# Substitutions in a helical minibinder against UPF0122 protein H0Z39_03105

The binder covers a largely helical surface of UPF0122 protein H0Z39_03105, from Bacillota, where leucine, proline and tyrosine side chains lie among polar and charged groups. No experimental measurements underlie this account: structures and binding outcomes alike are predictions.

Target sequence: MADEKVLDKFTWINLLYDFYGPLLTGRQRELFELYYKQDLSLGEIAEHHGISRQGVYDTIGRSVASLESYEKKLGLAQRFIRECGDLEEALIILSMPQYCKDENLVRVRDILQRMLEPGPKQ

Starting design, 93 residues: GRRRRRRRKLRRLERILIRAALEEAEEEGEDEESKREIRELIEEIFELFLPNAEAAGDYDDDDIRNAFEAAARIFLPGGYSELLEEMEEILAE

Here is the predicted structure of the unmutated complex.
Amino acid sequence: MADEKVLDKFTWINLLYDFYGPLLTGRQRELFELYYKQDLSLGEIAEHHGISRQGVYDTIGRSVASLESYEKKLGLAQRFIRECGDLEEALIILSMPQYCKDENLVRVRDILQRMLEPGPKQ
Amino acid sequence: GRRRRRRRKLRRLERILIRAALEEAEEEGEDEESKREIRELIEEIFELFLPNAEAAGDYDDDDIRNAFEAAARIFLPGGYSELLEEMEEILAE
Repeated sequence: MADEKVLDKFTWINLLYDFYGPLLTGRQRELFELYYKQDLSLGEIAEHHGISRQGVYDTIGRSVASLESYEKKLGLAQRFIRECGDLEEALIILSMPQYCKDENLVRVRDILQRMLEPGPKQ
Repeated sequence: GRRRRRRRKLRRLERILIRAALEEAEEEGEDEESKREIRELIEEIFELFLPNAEAAGDYDDDDIRNAFEAAARIFLPGGYSELLEEMEEILAE
């Protein structure tokens, strides 16, 4: 039985941020990034910004709740996960020996592989 | 005051995005149900943004720009540069 990829909580929240981070305020993004990207503790963030630990916790919590609300309406991150899974499955099939001798199928495989590569698009 | 003016600007921004998205949907031959769904999604995104931004404390025009461009990218994948020019005119008021 194929289990859908289960992302841990941090990975899932970071994926949501990739899609919806611009919909947060600059303050929300700044605190989110210190916590989720730079791995600072709530106490370290609080000291860095001269605010209470509770204030940092509340801001980050609200940010995560907002990201989840956008995903509930738009579903972009879940679609991305599903599409990546479909592409990976297609690549597994096209990597079978009987398909590696067909130049057109090798070209298709290479195209799909580029679609899965992380990084900026031109 | 300032909060009320920002809310009015956001409502105007919502309207121009809806107009542009419905114009694109019409050009692509979408039916009326699809257009209604697009309008509703845009309305829901703006309804989520405003209370969240106000609860996070103070927000500014840069926050609005970033959010509007993100929404425009989602709903107008074919291009939105003219829409961003309209946004700047609204924010300059």

The starting design meets the target with its second helix, from L41 to A56, and its third, from D63 to I74. Each round makes one substitution in the parent, the best design up to that point, and compares the variant with it.

## Round 1: A70Q

From what the model says, A70Q likely diminishes binding greatly. In the parent, this third-helix alanine rests against the target's P22 and L23. Glutamine is longer and polar, but the variant yields no reliable complex, so how the new side chain sits is unknown.

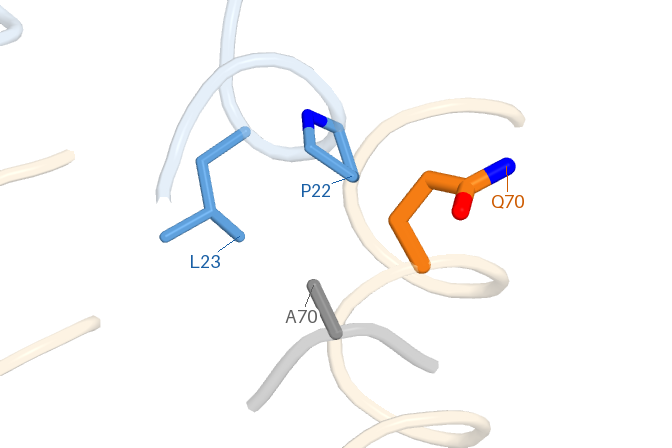
A70Q beside target P22 and L23, with the old side chain gray, the new one orange and target residues blue. Only one of the repeated predictions is pictured each time, with dashes for its possible hydrogen bonds; the text follows the consensus of the predictions, so the two can differ.

## Round 2: L10A

Predicted affinity following L10A turns out far lower. L10 lies in the first helix without lasting contact with the target, yet the variant cannot be placed with confidence. The leucine may support the binder's own fold, though the interface contacts cannot establish this.

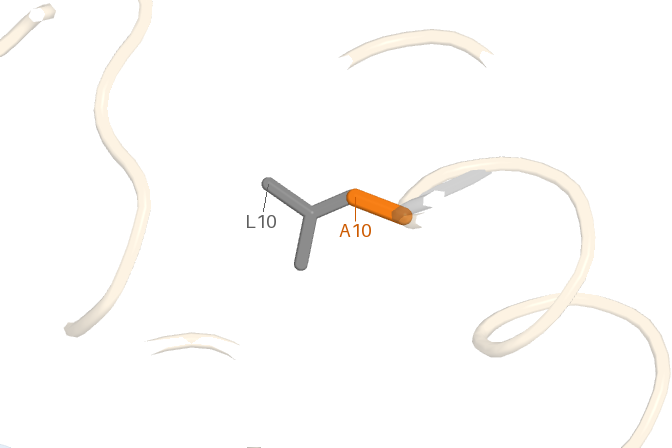
L10A laid onto the parent's pose, with no target residue close enough to draw.

## Round 3: N52S

N52S, compared with the parent, is predicted to reduce affinity sharply. From the second helix, N52 hydrogen-bonds to the target's Q28 and S66; with serine, the binding arrangement becomes uncertain. An amide can donate and accept hydrogen bonds at separate atoms, and the shorter hydroxyl side chain probably cannot span both partners.

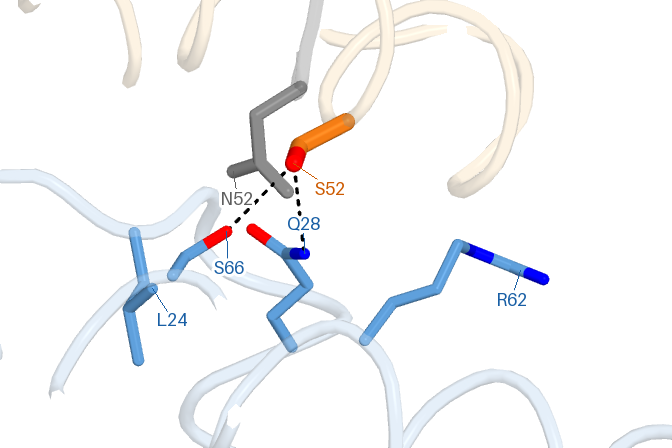
N52S with target L24, Q28, R62 and S66.

## Round 4: A70K

With A70K, binding drops steeply, according to the model. The alanine's packing against target P22 and L23 gives way to a complex too uncertain to interpret. A positive charge may be poorly suited to these nonpolar neighbors, although glutamine also fares badly on this parent, so charge need not be the cause.

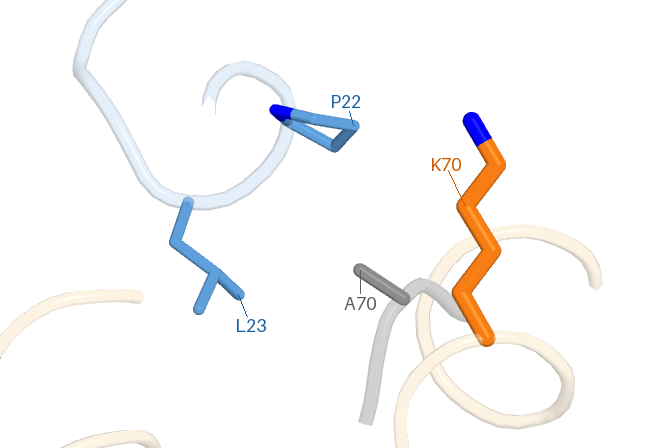
A70K beside target P22 and L23.

## Round 5: F49Y

The computed effect of F49Y on binding is detrimental. Both the old and the new ring, on the second helix, lie against the target's L23, so the contacts do not explain the decline. The added hydroxyl may be costly in a nonpolar setting.

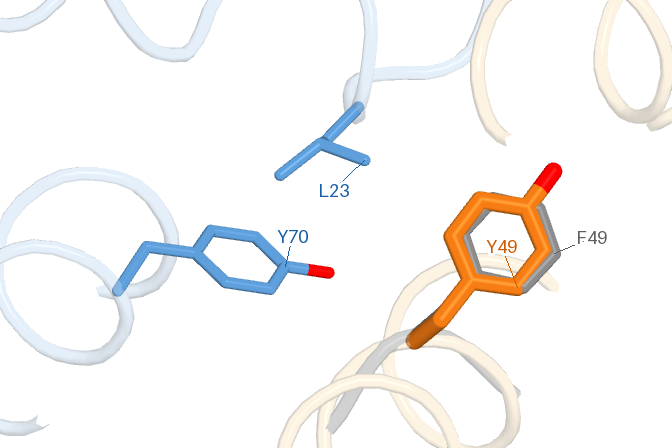
F49Y with target L23 and Y70.

## Round 6: D63Q

The model suggests that D63Q weakens binding considerably. D63, in the third helix, touches the target's T25 and hydrogen-bonds to the backbone of G26. Glutamine leaves no dependable pose. A short carboxylate is well suited to accepting a backbone hydrogen bond at the start of a helix, and a longer, neutral amide plausibly loses that fit.

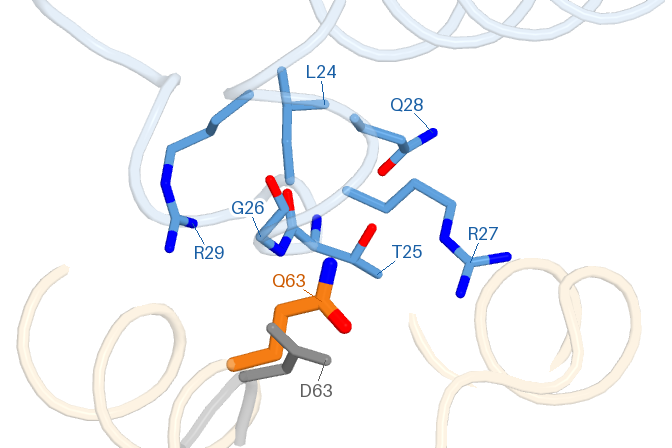
D63Q laid onto the parent's pose, near target L24 through R29.

## Round 7: I74V

Modelled affinity after I74V is much lower. The third-helix isoleucine packs against the target's L74 and L76, whereas valine keeps no consistent contact. Binder I45 also loses its packing on target Y70. Valine is just one carbon smaller, which suggests that this hydrophobic patch needs the isoleucine's full reach.

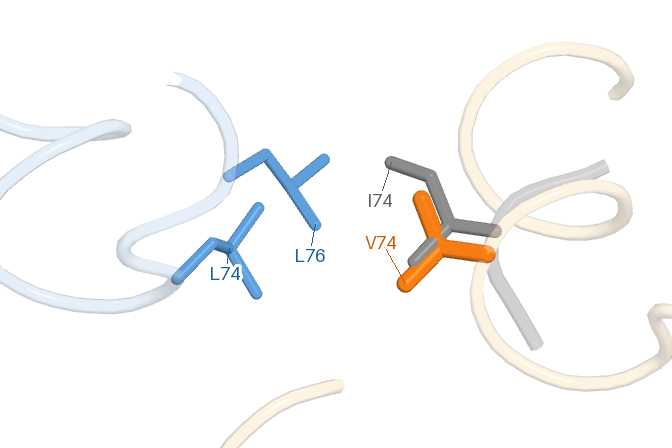
I74V beside target L74 and L76.

## Round 8: A56S

Relative to the parent, A56S is predicted to enhance affinity. Serine, like alanine, sits against the target's Q28 from the second helix. A small hydroxyl is reasonable at this polar edge, but it makes no evident hydrogen bond to the target, and its contacts leave the gain unexplained.

The variant becomes the parent. In its model, the backbone of binder F49 also hydrogen-bonds to target Y70.

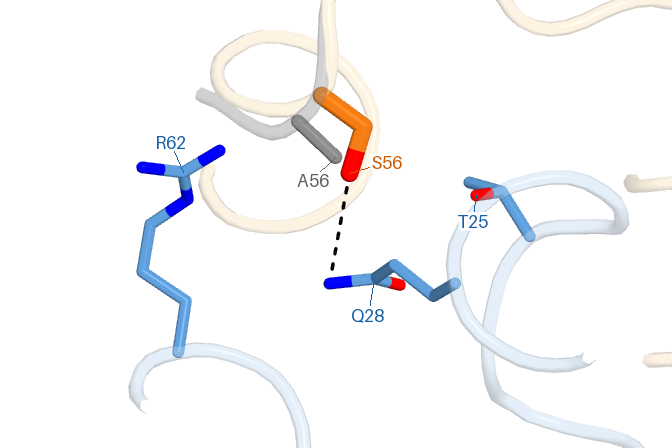
A56S with target T25, Q28 and R62.

## Round 9: G1S

With G1S, binding holds roughly steady in the model. Neither residue at the binder's amino terminus engages the target persistently, consistent with the lack of effect. The parent keeps its glycine.

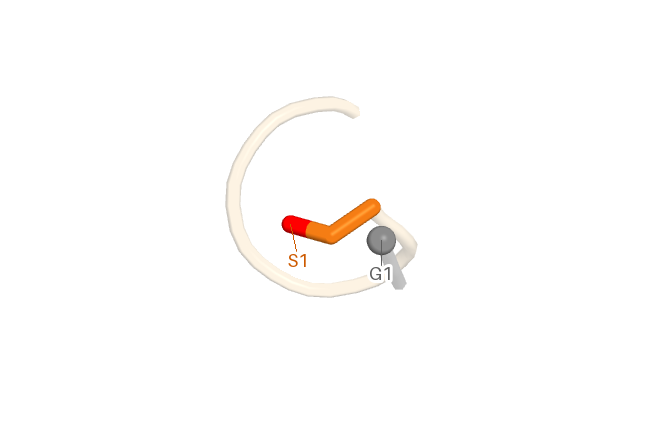
G1S, with no target residue near enough to be shown.

## Round 10: S81R

The predicted effect of S81R is about neutral. This fourth-helix position stays clear of the target as either serine or arginine. The hydrogen bond from the binder's F49 backbone to target Y70 disappears without apparent cost, and the substitution is not carried forward.

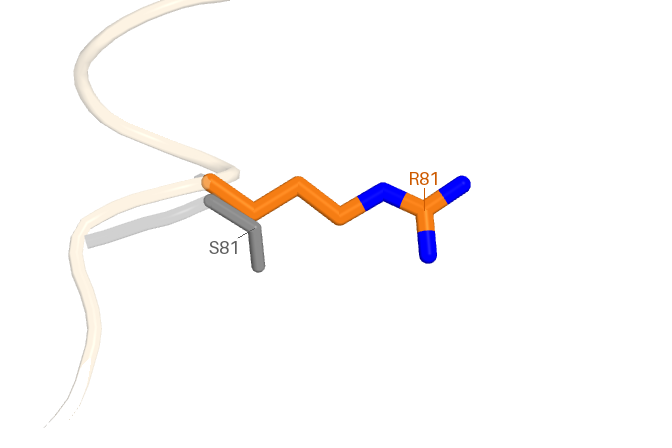
S81R, with no target residue within drawing range.

## Round 11: F49M

According to the model, F49M likely diminishes binding. Phenylalanine packs against target L23 and bonds through its backbone to Y70; methionine merely grazes Y70. Elsewhere, binder Y59 gains contact with target T25, while binder S56 leaves target Q28. A flexible chain seems a poor replacement for the broad, rigid ring.

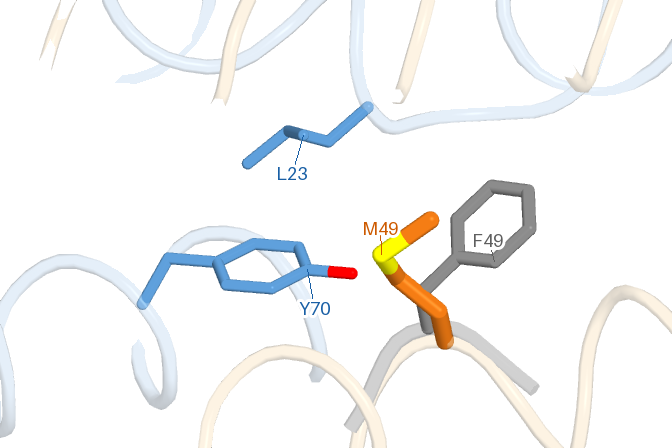
F49M with target L23 and Y70.

## Round 12: L48M

Computed affinity following L48M is essentially unchanged. On the second helix, methionine preserves leucine's packing against target S69 and Y70 and extends to K73, while binder I74 loses touch with target L74. The site appears to accept either hydrophobic side chain, and the parent retains leucine.

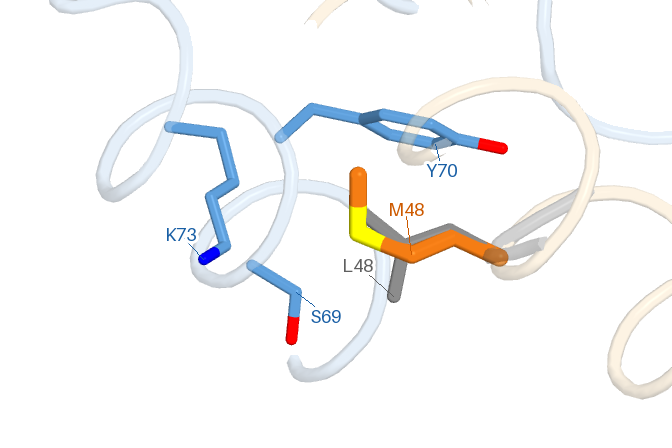
L48M with target S69, Y70 and K73.

## Round 13: A67D

A67D is predicted to reduce affinity severely relative to the parent. This third-helix alanine lies against target L23, close enough for its backbone to hydrogen-bond with that of P22. With aspartate, no convincing complex emerges. So close an approach probably leaves little room for a larger side chain, particularly a charged one.

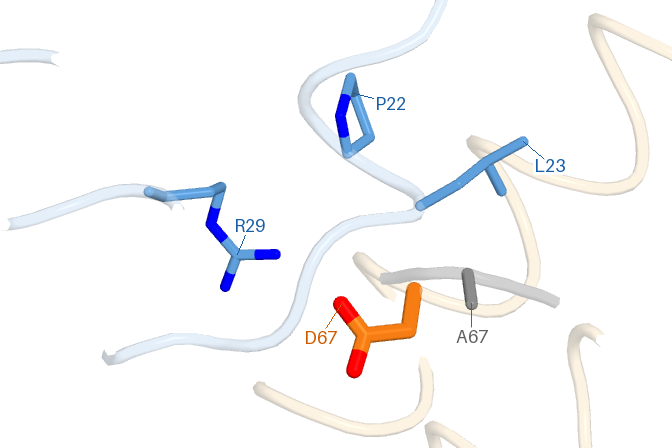
A67D with target P22, L23 and R29.

## Round 14: F49L

When F49L is tried, modelled binding falls sharply. Leucine still packs against target L23, but the backbone bond to Y70 is gone. The second helix loses more along its length: L41's packing and E44's salt bridge with target K73, and N52's hydrogen bond to target S66.

New contacts, from binder Y59 to target T25 and a salt bridge from binder D63 to target R29, do not compensate. Taken with the tyrosine and methionine results, this suggests that an unmodified phenyl ring seats the helix best.

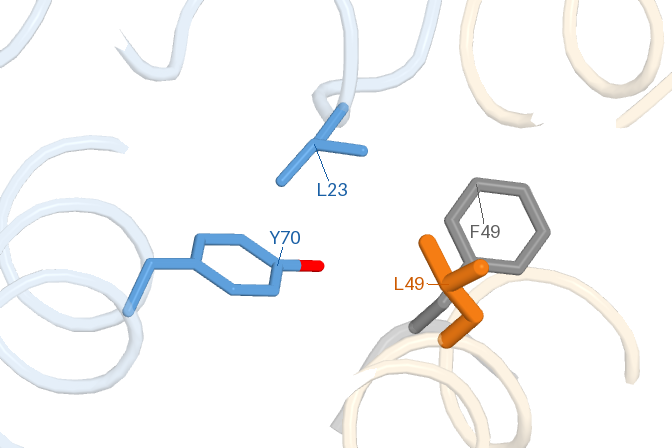
F49L with target L23 and Y70.

## Round 15: A70Q

The computed effect of A70Q, now on the parent carrying S56, is favorable. Glutamine keeps alanine's packing against target P22 and L23 and adds a hydrogen bond to the backbone of F19. Its methylene groups can cover the nonpolar surface while its amide reaches a polar partner, which plausibly accounts for the gain. This variant becomes the parent.

The same substitution fares far worse in round 1, where the only difference is alanine at position 56. S56 may help establish a pose that Q70 can exploit, or the reversal may reflect variability in the predictions; the contacts do not settle it.

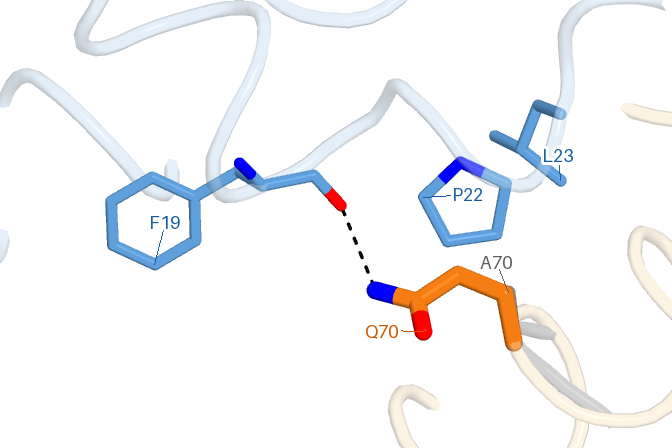
A70Q with target F19, P22 and L23.

## Round 16: R6F

The model indicates that R6F likely weakens binding greatly. Neither residue at this first-helix position has a stable target contact, yet the interface shifts. Binder N52 loses its hydrogen bond to target Q28, and the F49 backbone its bond to target Y70, while binder I45 meets target L23 and binder D63 forms a salt bridge with target R29.

The effect appears indirect, perhaps through altered packing among the binder's helices, and the parent is unchanged.

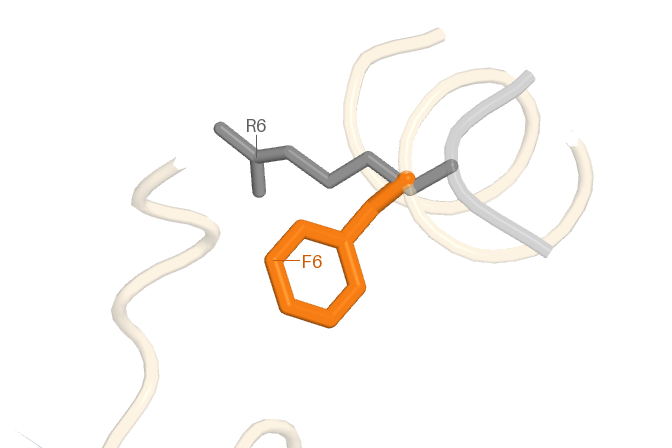
R6F, with no target residue close enough to appear.

## Round 17: A67L

Predicted affinity following A67L turns out far lower. Leucine only brushes target P22 and L23, losing alanine's backbone hydrogen bond and close packing. Since a nonpolar replacement fares badly just as aspartate does, size is the likelier constraint: added bulk probably holds the backbones apart.

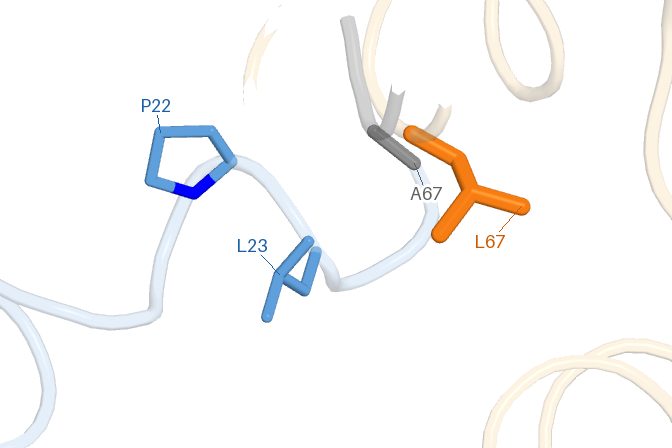
A67L beside target P22 and L23.

## Round 18: I45P

Compared with the parent, I45P is predicted to reduce affinity drastically. I45 packs against the target's Y70 and L74, and the proline variant has no trustworthy pose. Proline both removes a branched hydrophobic side chain and lacks the amide hydrogen that the second helix needs; either could account for the loss.

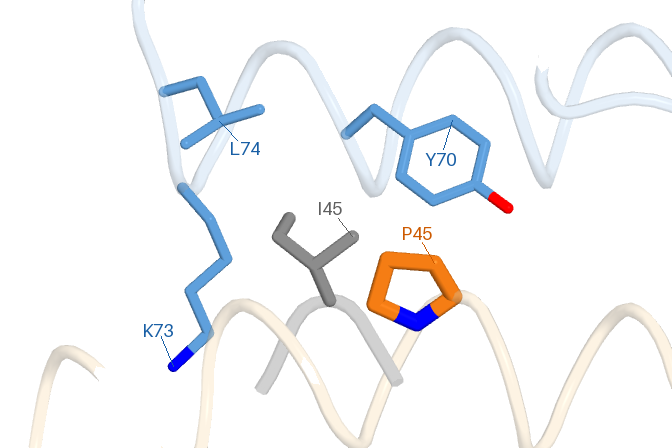
I45P with target Y70, K73 and L74.

## The resulting design

The best design carries A56S and A70Q. It is predicted to bind better than the starting design, and its interface is modelled with confidence.

Final sequence: GRRRRRRRKLRRLERILIRAALEEAEEEGEDEESKREIRELIEEIFELFLPNAEASGDYDDDDIRNAFEQAARIFLPGGYSELLEEMEEILAE

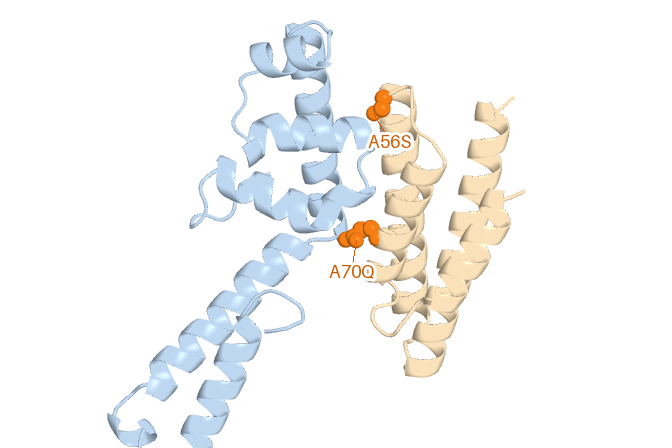
The final complex, with the target pale blue, the binder pale orange and the side chains that differ from the start as orange spheres.

## What the target asks of a binder

The predictions favor well-fitted hydrophobic side chains over the target's L23, Y70, L74 and L76. On the binder, these are phenylalanine at 49, isoleucine at 45 and 74, and leucine or methionine at 48. Position 67 is best left as alanine, which allows a close approach to the backbone of target P22.

Around this patch, they favor asparagine at binder position 52 to bridge target Q28 and S66, and aspartate at 63 for the backbone of target G26. Serine is preferred at 56, although it has no steady target contact in the final model. With that serine present, glutamine is favored at 70, where it reaches the backbone of target F19. Binder L41 and E44 engage target K73, but alternatives there are untested.

The changes to avoid, on these predictions, are bulk at 67, shorter side chains at 52 or 74, glutamine at 63, proline at 45, and tyrosine, methionine or leucine at 49. Lysine at 70 is also disfavored, though tested only without S56. Distance from the interface does not guarantee tolerance: G1S and S81R are about neutral, but the models favor leaving the first helix's R6 and L10 in place.